# Mutating a nanobody against a metal-sensitive transcriptional regulator

The target is a metal-sensitive transcriptional regulator from Candidatus Dojkabacteria, possibly just one domain of it.

Target sequence: MPRKGPSTLQERLHRIEGQVRGVEKLLNNSESTEKISVQIQAIISSLESVKIEIIKKQLKEELNRSVESVESLIDKIK

Starting nanobody, numbered sequentially along the chain: QVQLQESGGGLVQAGGSLRLSCAASGRLSGLDLLGWYRQAPGKERELVATILSDGFTNYADSVRGRFTIARDNAKNTVYLQMNSLNPEDTAVYYCNALRHTRDGDLTGSYWGQGTQVTVSS

The two are predicted to dock like this:
Amino acid sequence: MPRKGPSTLQERLHRIEGQVRGVEKLLNNSESTEKISVQIQAIISSLESVKIEIIKKQLKEELNRSVESVESLIDKIK
Amino acid sequence: QVQLQESGGGLVQAGGSLRLSCAASGRLSGLDLLGWYRQAPGKERELVATILSDGFTNYADSVRGRFTIARDNAKNTVYLQMNSLNPEDTAVYYCNALRHTRDGDLTGSYWGQGTQVTVSS
């Protein structure tokens, strides 16, 4: 099934889950602490991006409710 | 294979500004995280700033508000604008890039050779 449009939050979280499992692989392969640290930083940065997107969606929903309330009041005035 | 080359370091007085560049050779497509790290003498290498492929940025607390990371994909270059420099910013600055599979497995971690930044009081 072809994927179209931008990545969903679920797709981004699935990728992050893979990155976390990847840290375990790096540890098992005795990779350098430096390499492990930069991979952990990638996970942290990606999770922060997801967090900001969730907050933006919540704010957009609150703005939409406020717009609908104003429109309802305007309709009452005529 | 990706090769990274930093430039733009030098000697600057406290309060001054520098802009670092990290030019990549080879294929940049598929690189997920680009970042700047720094290492002062006798200290461990530490994070300065990162930028994701979608443009999301993250900064160490010690540089937030003073440094700006930016990515120019057309030029295969990452920049670090450093303002309000102080002597504690003295370090060798390294560019790093990470490559992952679509499922998130790390397949590449690339470092430049570093560029020296020295901030005099």
């Amino acid at each position: 099934m072809p994927r179209k449009g931008p990545s969903t939050l679920q797709e981004r979280l699935h990728r992050i889950e893979g990155q976390v499992r990847g840290v375990e692989k790096l540890l098992n392969n005795s990779e350098s602490t430096e390499k492990i640290s930069v991979q952990i930083q990638a996970i942290i940065s990606s999770l922060e991006s997801v967090k900001i997107e969730i907050i933006k969606k919540q704010l957009k929903e609150e703005l939409n409710r406020s717009v609908e309330s104003v429109e309802s009041l305007i309709d009452k005035i005529k | 294979q990706v090769q990274l080359q930093e430039s733009g370091g030098g000697l600057v007085q406290a309060g001054g500004s520098l802009r670092l560049s990290c030019a990549a050779s080879g294929r940049l497509s598929g690189l997920d995280l680009l970042g700047w790290y720094r290492q002062a003498p006798g200290k461990e290498r530490e994070l300065v700033a990162t930028i994701l492929s979608d443009g999301f940025t993250n900064y160490a607390d010690s540089v937030r508000g003073r440094f700006t990371i930016a990515r120019d994909n057309a030029k295969n270059t990452v920049y670090l604008q450093m303002n309000s420099l102080n002597p504690e910013d003295t370090a060798v600055y390294y560019c790093n890039a990470l490559r992952h599979t679509r499922d998130g497995d790390l397949t590449g971690s690339y470092w430049g050779q570093g560029t020296q930044v020295t901030v005099s009081s």

Nothing here has been made or tested; all structures and binding effects are predictions.

## 1. G104S

G104S is evaluated against the starting design, the current lead, and the predicted effect on binding is strongly unfavorable. G104, in CDR3, only grazes target R15, G18, Q19 and Q39. The mutant cannot be placed reliably on the target and is dropped. Glycine may supply a backbone bend or a close approach that even serine obstructs.

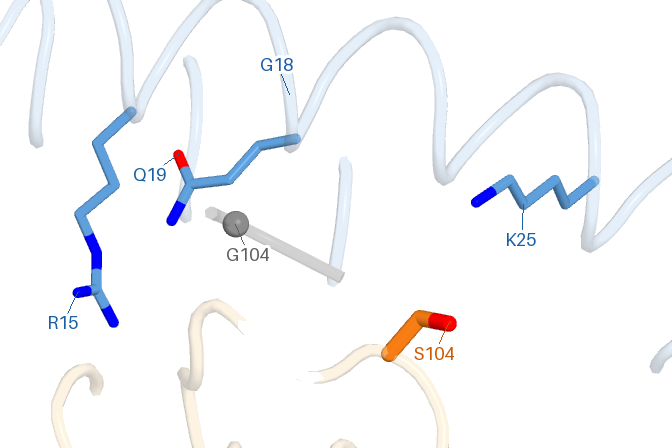
G104S overlaid on the lead's pose near target R15, G18, Q19 and K25, with the old residue gray, the new one orange and the target's residues blue. Only one of the repeated predictions is pictured each time, with dashes for its possible hydrogen bonds; the text follows the consensus of the predictions, so the two can differ.

## 2. L52G

Introduced into the binder, L52G compromises the predicted affinity. L52, in CDR2, rests against target S45. Glycine removes that side chain and loosens the backbone, either of which could explain the loss, though the mutant's pose is too uncertain to tell. Leucine stays.

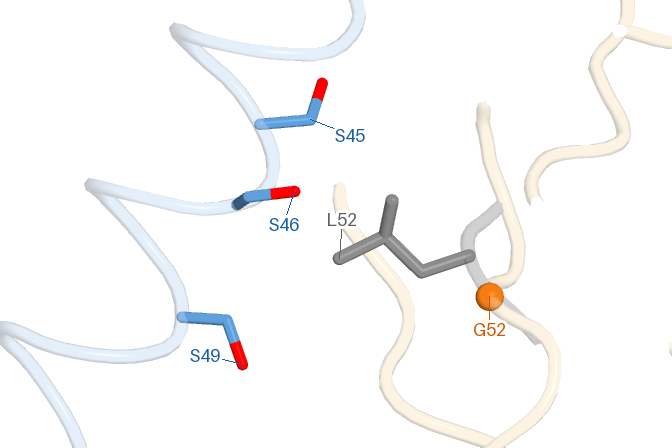
L52G beside target S45, S46 and S49.

## 3. L98W+D105E+L106T

Following L98W+D105E+L106T, the binder is predicted to bind much more weakly. All three positions are in CDR3: L98 contacts target V38, D105 forms a salt bridge with target K25, and L106 lies against target L26, K35 and Q39. Tryptophan adds bulk, glutamate extends the charge, and threonine shrinks a hydrophobic contact. With no dependable pose, the loss cannot be assigned to one mutation, and none is kept.

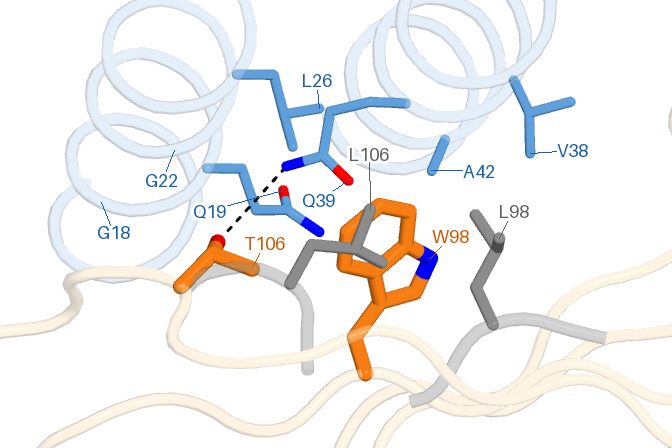
L106T and L98W among target G18, Q19, G22, L26, V38, Q39 and A42.

## 4. R102W

In the R102W mutant, the modelled association with the target is far weaker than in the current lead. R102, in CDR3, sits near target R3, an unfavorable pairing of positive charges. Tryptophan removes that pairing, yet no clear binding mode emerges. Its large ring may be hard for this loop to accommodate, and it is rejected.

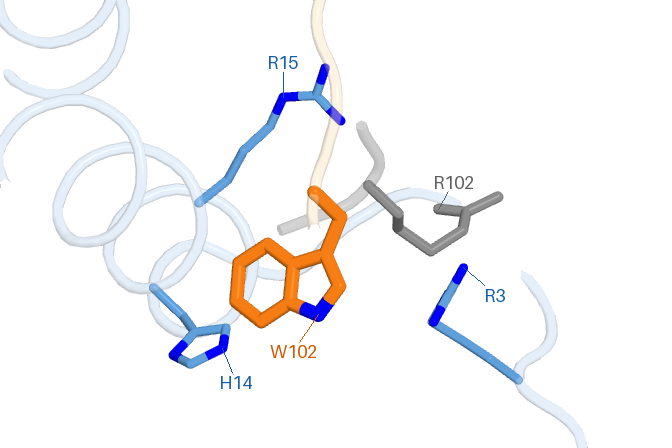
R102W overlaid on the lead's pose near target R3, H14 and R15.

## 5. G104D

If G104D were made, binding would be expected to suffer severely. Aspartate might seem a partner for nearby target R15, but the mutant has no trustworthy pose. A neutral and an acidic replacement now give similar losses, suggesting that the trouble is having a side chain here at all. Glycine remains.

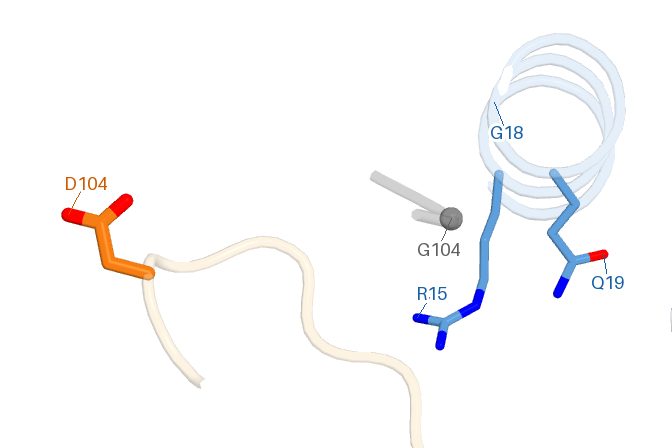
G104D overlaid on the lead's pose near target R15, G18 and Q19.

## 6. L33V+L52A+D103Y

After L33V+L52A+D103Y, the predicted affinity is lower. The mutations shorten L33 in CDR1, which touches target A42, and L52, which touches target S45. They also put a ring at CDR3 position 103, where aspartate skims target H14, R15, G18 and Q19. Lost packing is plausible, but the pose is unresolved and the effects are inseparable. The set is dropped.

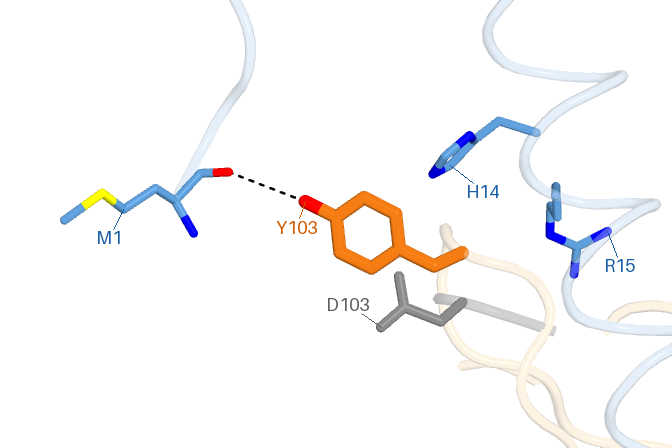
D103Y near target M1, H14 and R15.

## 7. T50V+L52I+D103F

For T50V+L52I+D103F, the computed verdict on binding is unfavorable. T50, in CDR2, hydrogen-bonds to target S45, and valine lacks the hydroxyl to do so. Isoleucine reshapes the neighboring contact with S45, while phenylalanine makes position 103 bulky and nonpolar. Any of these could contribute, and the mutant's placement is too doubtful to decide. The lead stands.

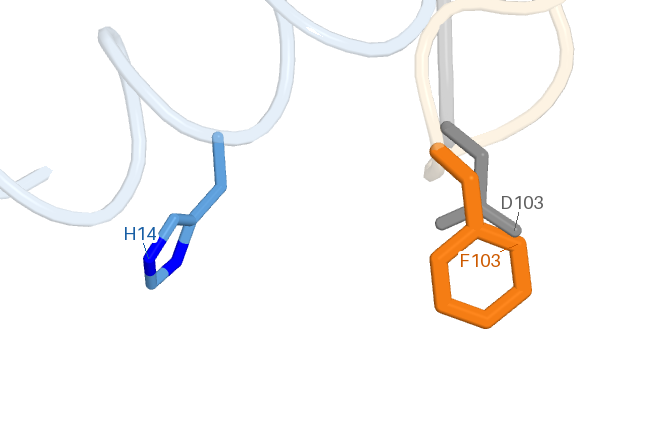
D103F beside target H14.

## 8. R102Y+D103L+L106H

Introducing R102Y+D103L+L106H sharply reduces the predicted affinity. CDR3 loses two charges, and a polar ring replaces the leucine lying against target L26, K35 and Q39. No reliable complex is obtained. The result echoes mutants 3 and 4, which respectively alter L106 and put an aromatic at 102, but isolates neither effect. All three mutations are discarded.

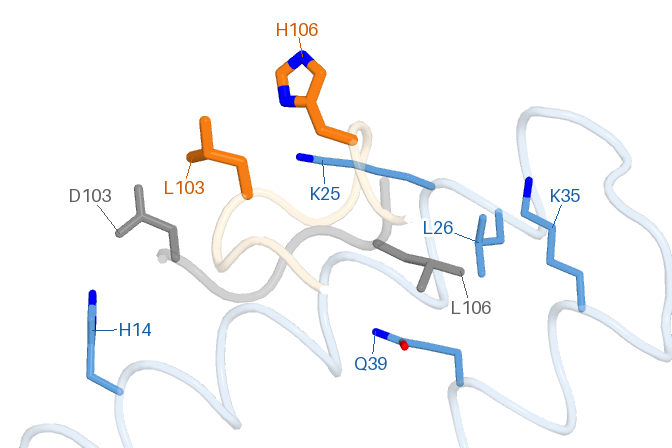
D103L and L106H overlaid on the lead's pose near target H14, K25, L26, K35 and Q39.

## 9. D32L+L98G+D105N

With D32L+L98G+D105N, the binder is expected to hold the target more weakly. The mutations remove the charges behind the salt bridges from CDR1 D32 to target R15 and from D105 to target K25, along with the leucine covering target V38. The pose becomes uncertain, and the cost of each change is unknown. The lead is unchanged.

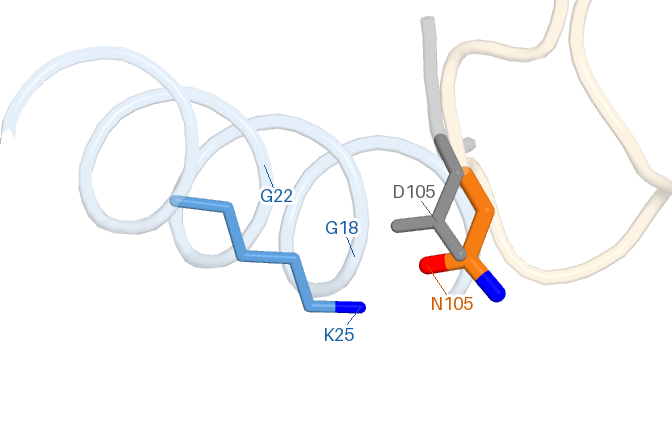
D105N near target G18, G22 and K25.

## 10. L106N

In the L106N mutant, predicted binding is much weaker than in the current lead. This time position 106 changes alone. Leucine can nestle against target L26 and the carbon portions of K35 and Q39, whereas asparagine is similar in size but polar. The mutant finds no convincing pose, suggesting that hydrophobic character matters here. L106 is retained.

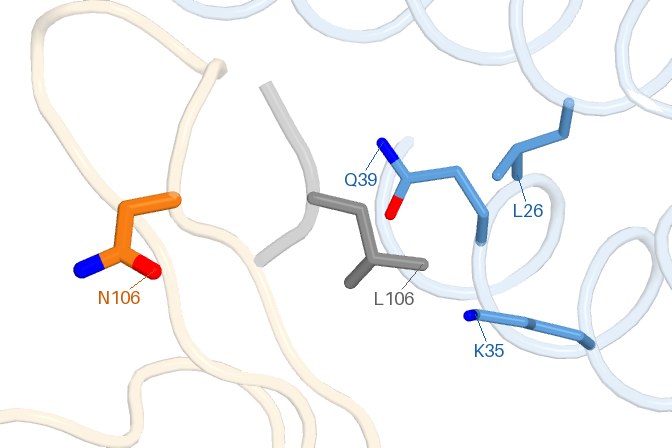
L106N overlaid on the lead's pose near target L26, K35 and Q39.

## 11. R102N

If R102N were made, binding would probably be about the same. The like-charge pairing with target R3 disappears, and asparagine only brushes target R15. The repulsion therefore seems to cost little, and the loss with tryptophan more likely reflects its ring than the missing arginine. R102N is not carried forward.

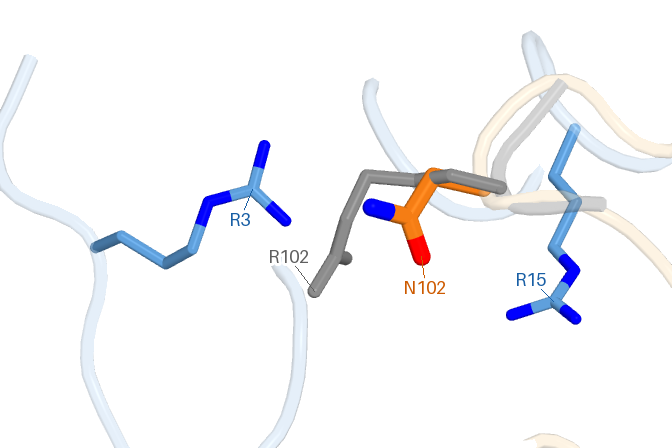
R102N near target R3 and R15.

## 12. F56A

After F56A, the computed affinity drops. F56, in CDR2, spreads its ring over E48, S49 and I52 on a target helix. A methyl group cannot cover that surface, which probably accounts for the loss, although the new pose is not well defined. Alanine is rejected.

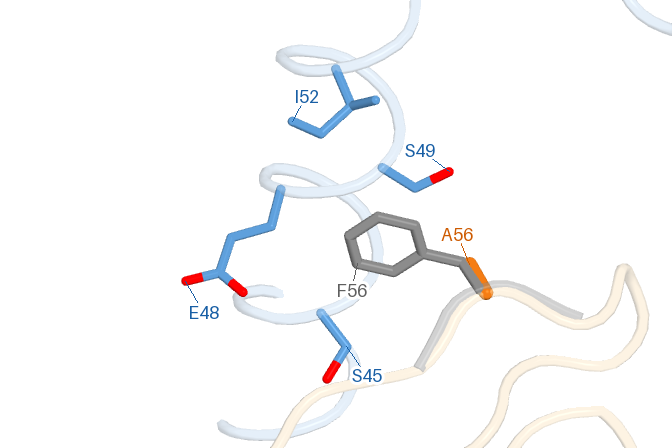
F56A overlaid on the lead's pose near target S45, E48, S49 and I52.

## 13. T50S+L106I+S109W

T50S+L106I+S109W is assessed for its effect on binding, and the prediction is unfavorable. Serine keeps a hydroxyl at the position that bonds to target S45, and isoleucine keeps 106 hydrophobic with different branching. Tryptophan greatly enlarges CDR3 residue 109, which touches target K35. Crowding is possible, but without a reliable pose the cause remains open. None is adopted.

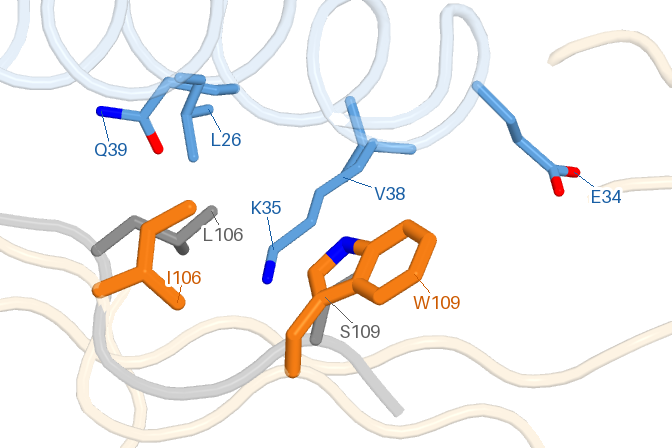
L106I and S109W near target L26, E34, K35, V38 and Q39.

## 14. F56Y

Introduced into the binder, F56Y roughly conserves the predicted affinity. Tyrosine still lies on target E48 and S49 and adds a hydrogen bond to E48, but gives up the contact with target I52. The gain and loss may cancel. Taken with F56A, this suggests that the ring matters more than the hydroxyl. The lead keeps phenylalanine.

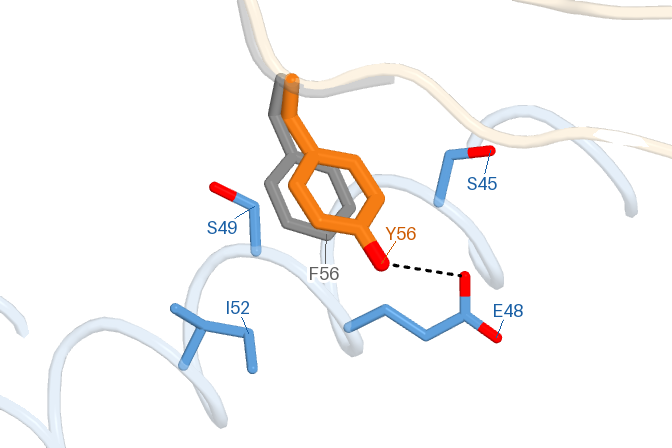
F56Y against target S45, E48, S49 and I52.

## 15. L52Y

Following L52Y, the binder is predicted to bind more weakly. The pose shifts: instead of touching target S45, tyrosine leans on target R15 and Q19 and hydrogen-bonds to Q19 and S46. Binder L47 gains a backbone hydrogen bond to target Q41 and contact with S45, and binder F56 meets target R12.

In exchange, binder L33 leaves target A42, and the hydrogen bonds from binder T50 to target S45 and binder D54 to target S49 break. The new contacts apparently do not repay the disruption, so leucine stays.

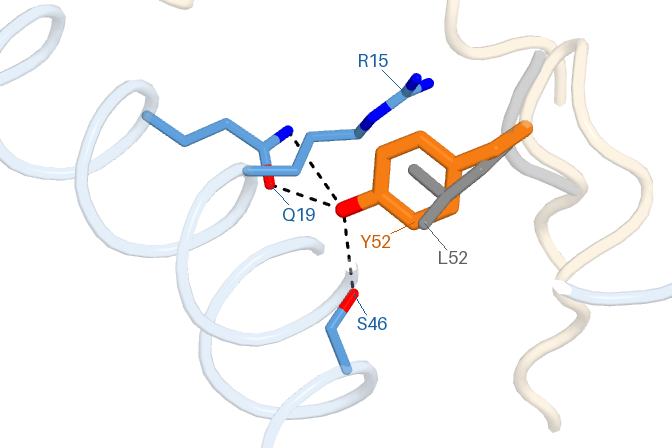
L52Y with target R15, Q19 and S46, the earlier binder overlaid on the new pose.

## 16. R102P

In the R102P mutant, modelled binding is about as strong as in the current lead. Like asparagine, proline ends the charge pairing with target R3 and makes only glancing contact with target R15. The position appears to tolerate compact residues while contributing little. The mutation is not kept.

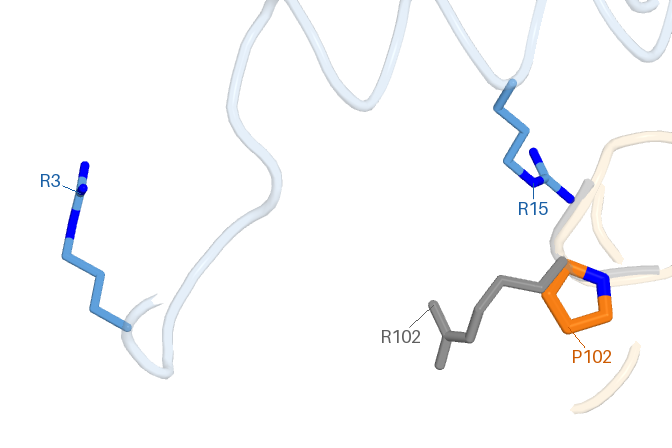
R102P near target R3 and R15.

## 17. H100Y

If H100Y were made, binding would be expected to improve. H100, in CDR3, contacts target Q19 and Q39 and hydrogen-bonds to Q39. Tyrosine preserves the Q19 contact and a hydrogen bond to Q39, and also reaches target A42. A longer aromatic with a polar tip seems to fill this site better.

Elsewhere, binder R45 gains packing against target E34 as binder W111 loses it, and the salt bridge from binder D105 to target K25 disappears. H100Y becomes the current lead.

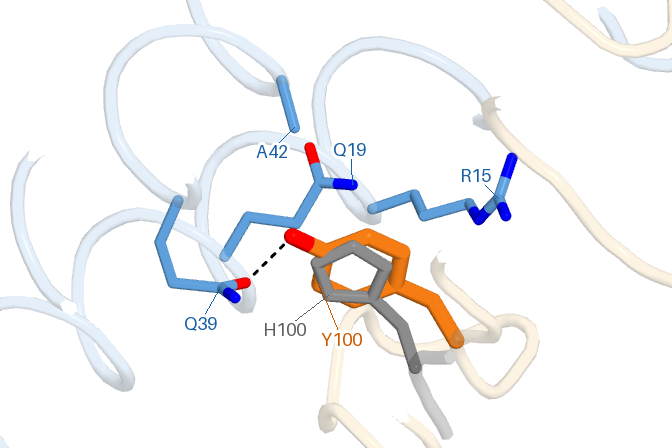
H100Y among target R15, Q19, Q39 and A42.

## 18. F56Y+N96L+S109L

After F56Y+N96L+S109L, the predicted affinity is higher than that of the H100Y lead. Y56 covers target S45, E48 and S49 and hydrogen-bonds to E48. In CDR3, N96 scarcely reaches target V38, whereas L96 sits against it. S109, which only skims target Q39 in this lead, becomes a leucine resting on target K35.

Binder W111 regains contact with target E34. Binder T50 loses its hydrogen bond to target S45, and Y100 loses its bond to target Q39 and its contact with A42. Since F56Y alone is neutral in the earlier background, added hydrophobic packing from the leucines is a plausible explanation, though neither is tried alone. All three mutations join H100Y in the current lead.

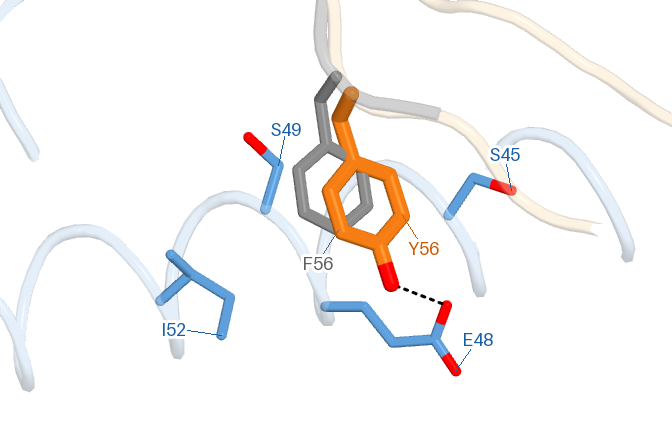
F56Y near target S45, E48, S49 and I52.

## 19. Y100L+D103G+G104K

Y100L+D103G+G104K is evaluated next, and the predicted effect on binding is strongly unfavorable. In the current lead, Y100 rests on target Q19, D103 hydrogen-bonds to target H14, and G104 makes a backbone-to-backbone hydrogen bond with Q19. The mutant loses the ring and the carboxylate, replaces glycine with a long cation, and has no credible pose. The loss agrees with the other G104 substitutions but cannot be pinned on lysine alone. The set is dropped.

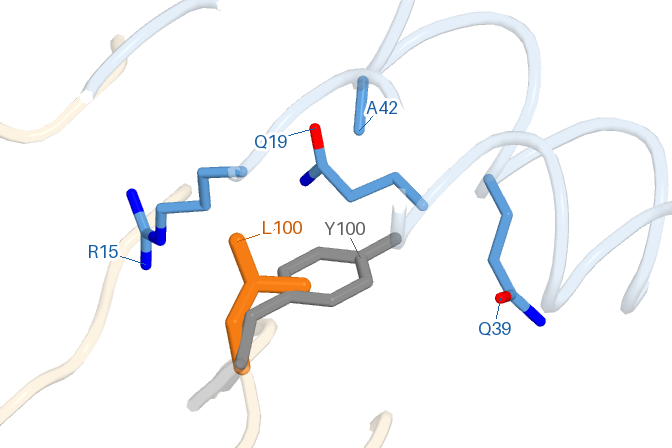
Y100L overlaid on the lead's pose near target R15, Q19, Q39 and A42.

## Final design and target preferences

The best design is mutant 18, carrying F56Y+N96L+H100Y+S109L. It is predicted to bind far better than the starting nanobody, with moderate confidence in the modelled interface.

Final sequence: QVQLQESGGGLVQAGGSLRLSCAASGRLSGLDLLGWYRQAPGKERELVATILSDGYTNYADSVRGRFTIARDNAKNTVYLQMNSLNPEDTAVYYCLALRYTRDGDLTGLYWGQGTQVTVSS

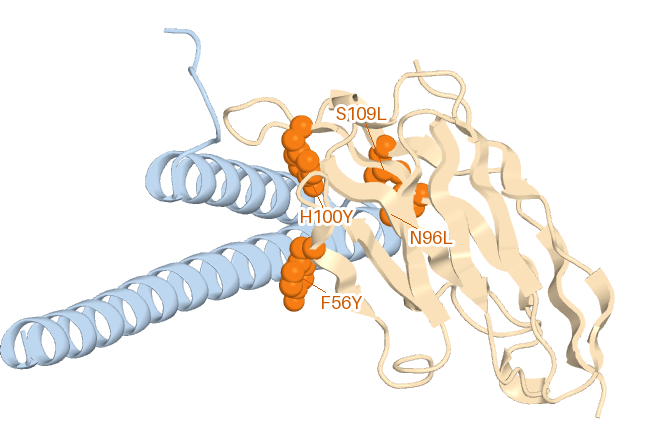
The final complex, with the target pale blue, the binder pale orange and the side chains that differ from the start as orange spheres.

The predictions favor broad hydrophobic coverage of the target's helices. Binder L96, L98 and framework Y37 and W111 gather around target V38. Binder L109, L106, L47 and L33 meet target K35, Q39, Q41 and A42, respectively. Leucine is the preferred residue among those tried at 52, against target S45. The models also favor an aromatic ring at 56, over target E48 and S49, and tyrosine at 100, against target Q19.

Charged partners complete the modelled interface: binder D32 with target R15, D54 with target R12, and R45 with target E34, although none is varied alone. CDR3 adds hydrogen bonds from D103 to target H14 and from the backbones of T101 and G104 to target R15 and Q19.

The predictions argue against any side chain at 104, a polar residue at 106, a bulky aromatic at 102, removing the ring at 56, and either stripping or enlarging the side chain at 52. They favor keeping the shape of CDR3 while extending its packing, even when some polar contacts are lost along the way.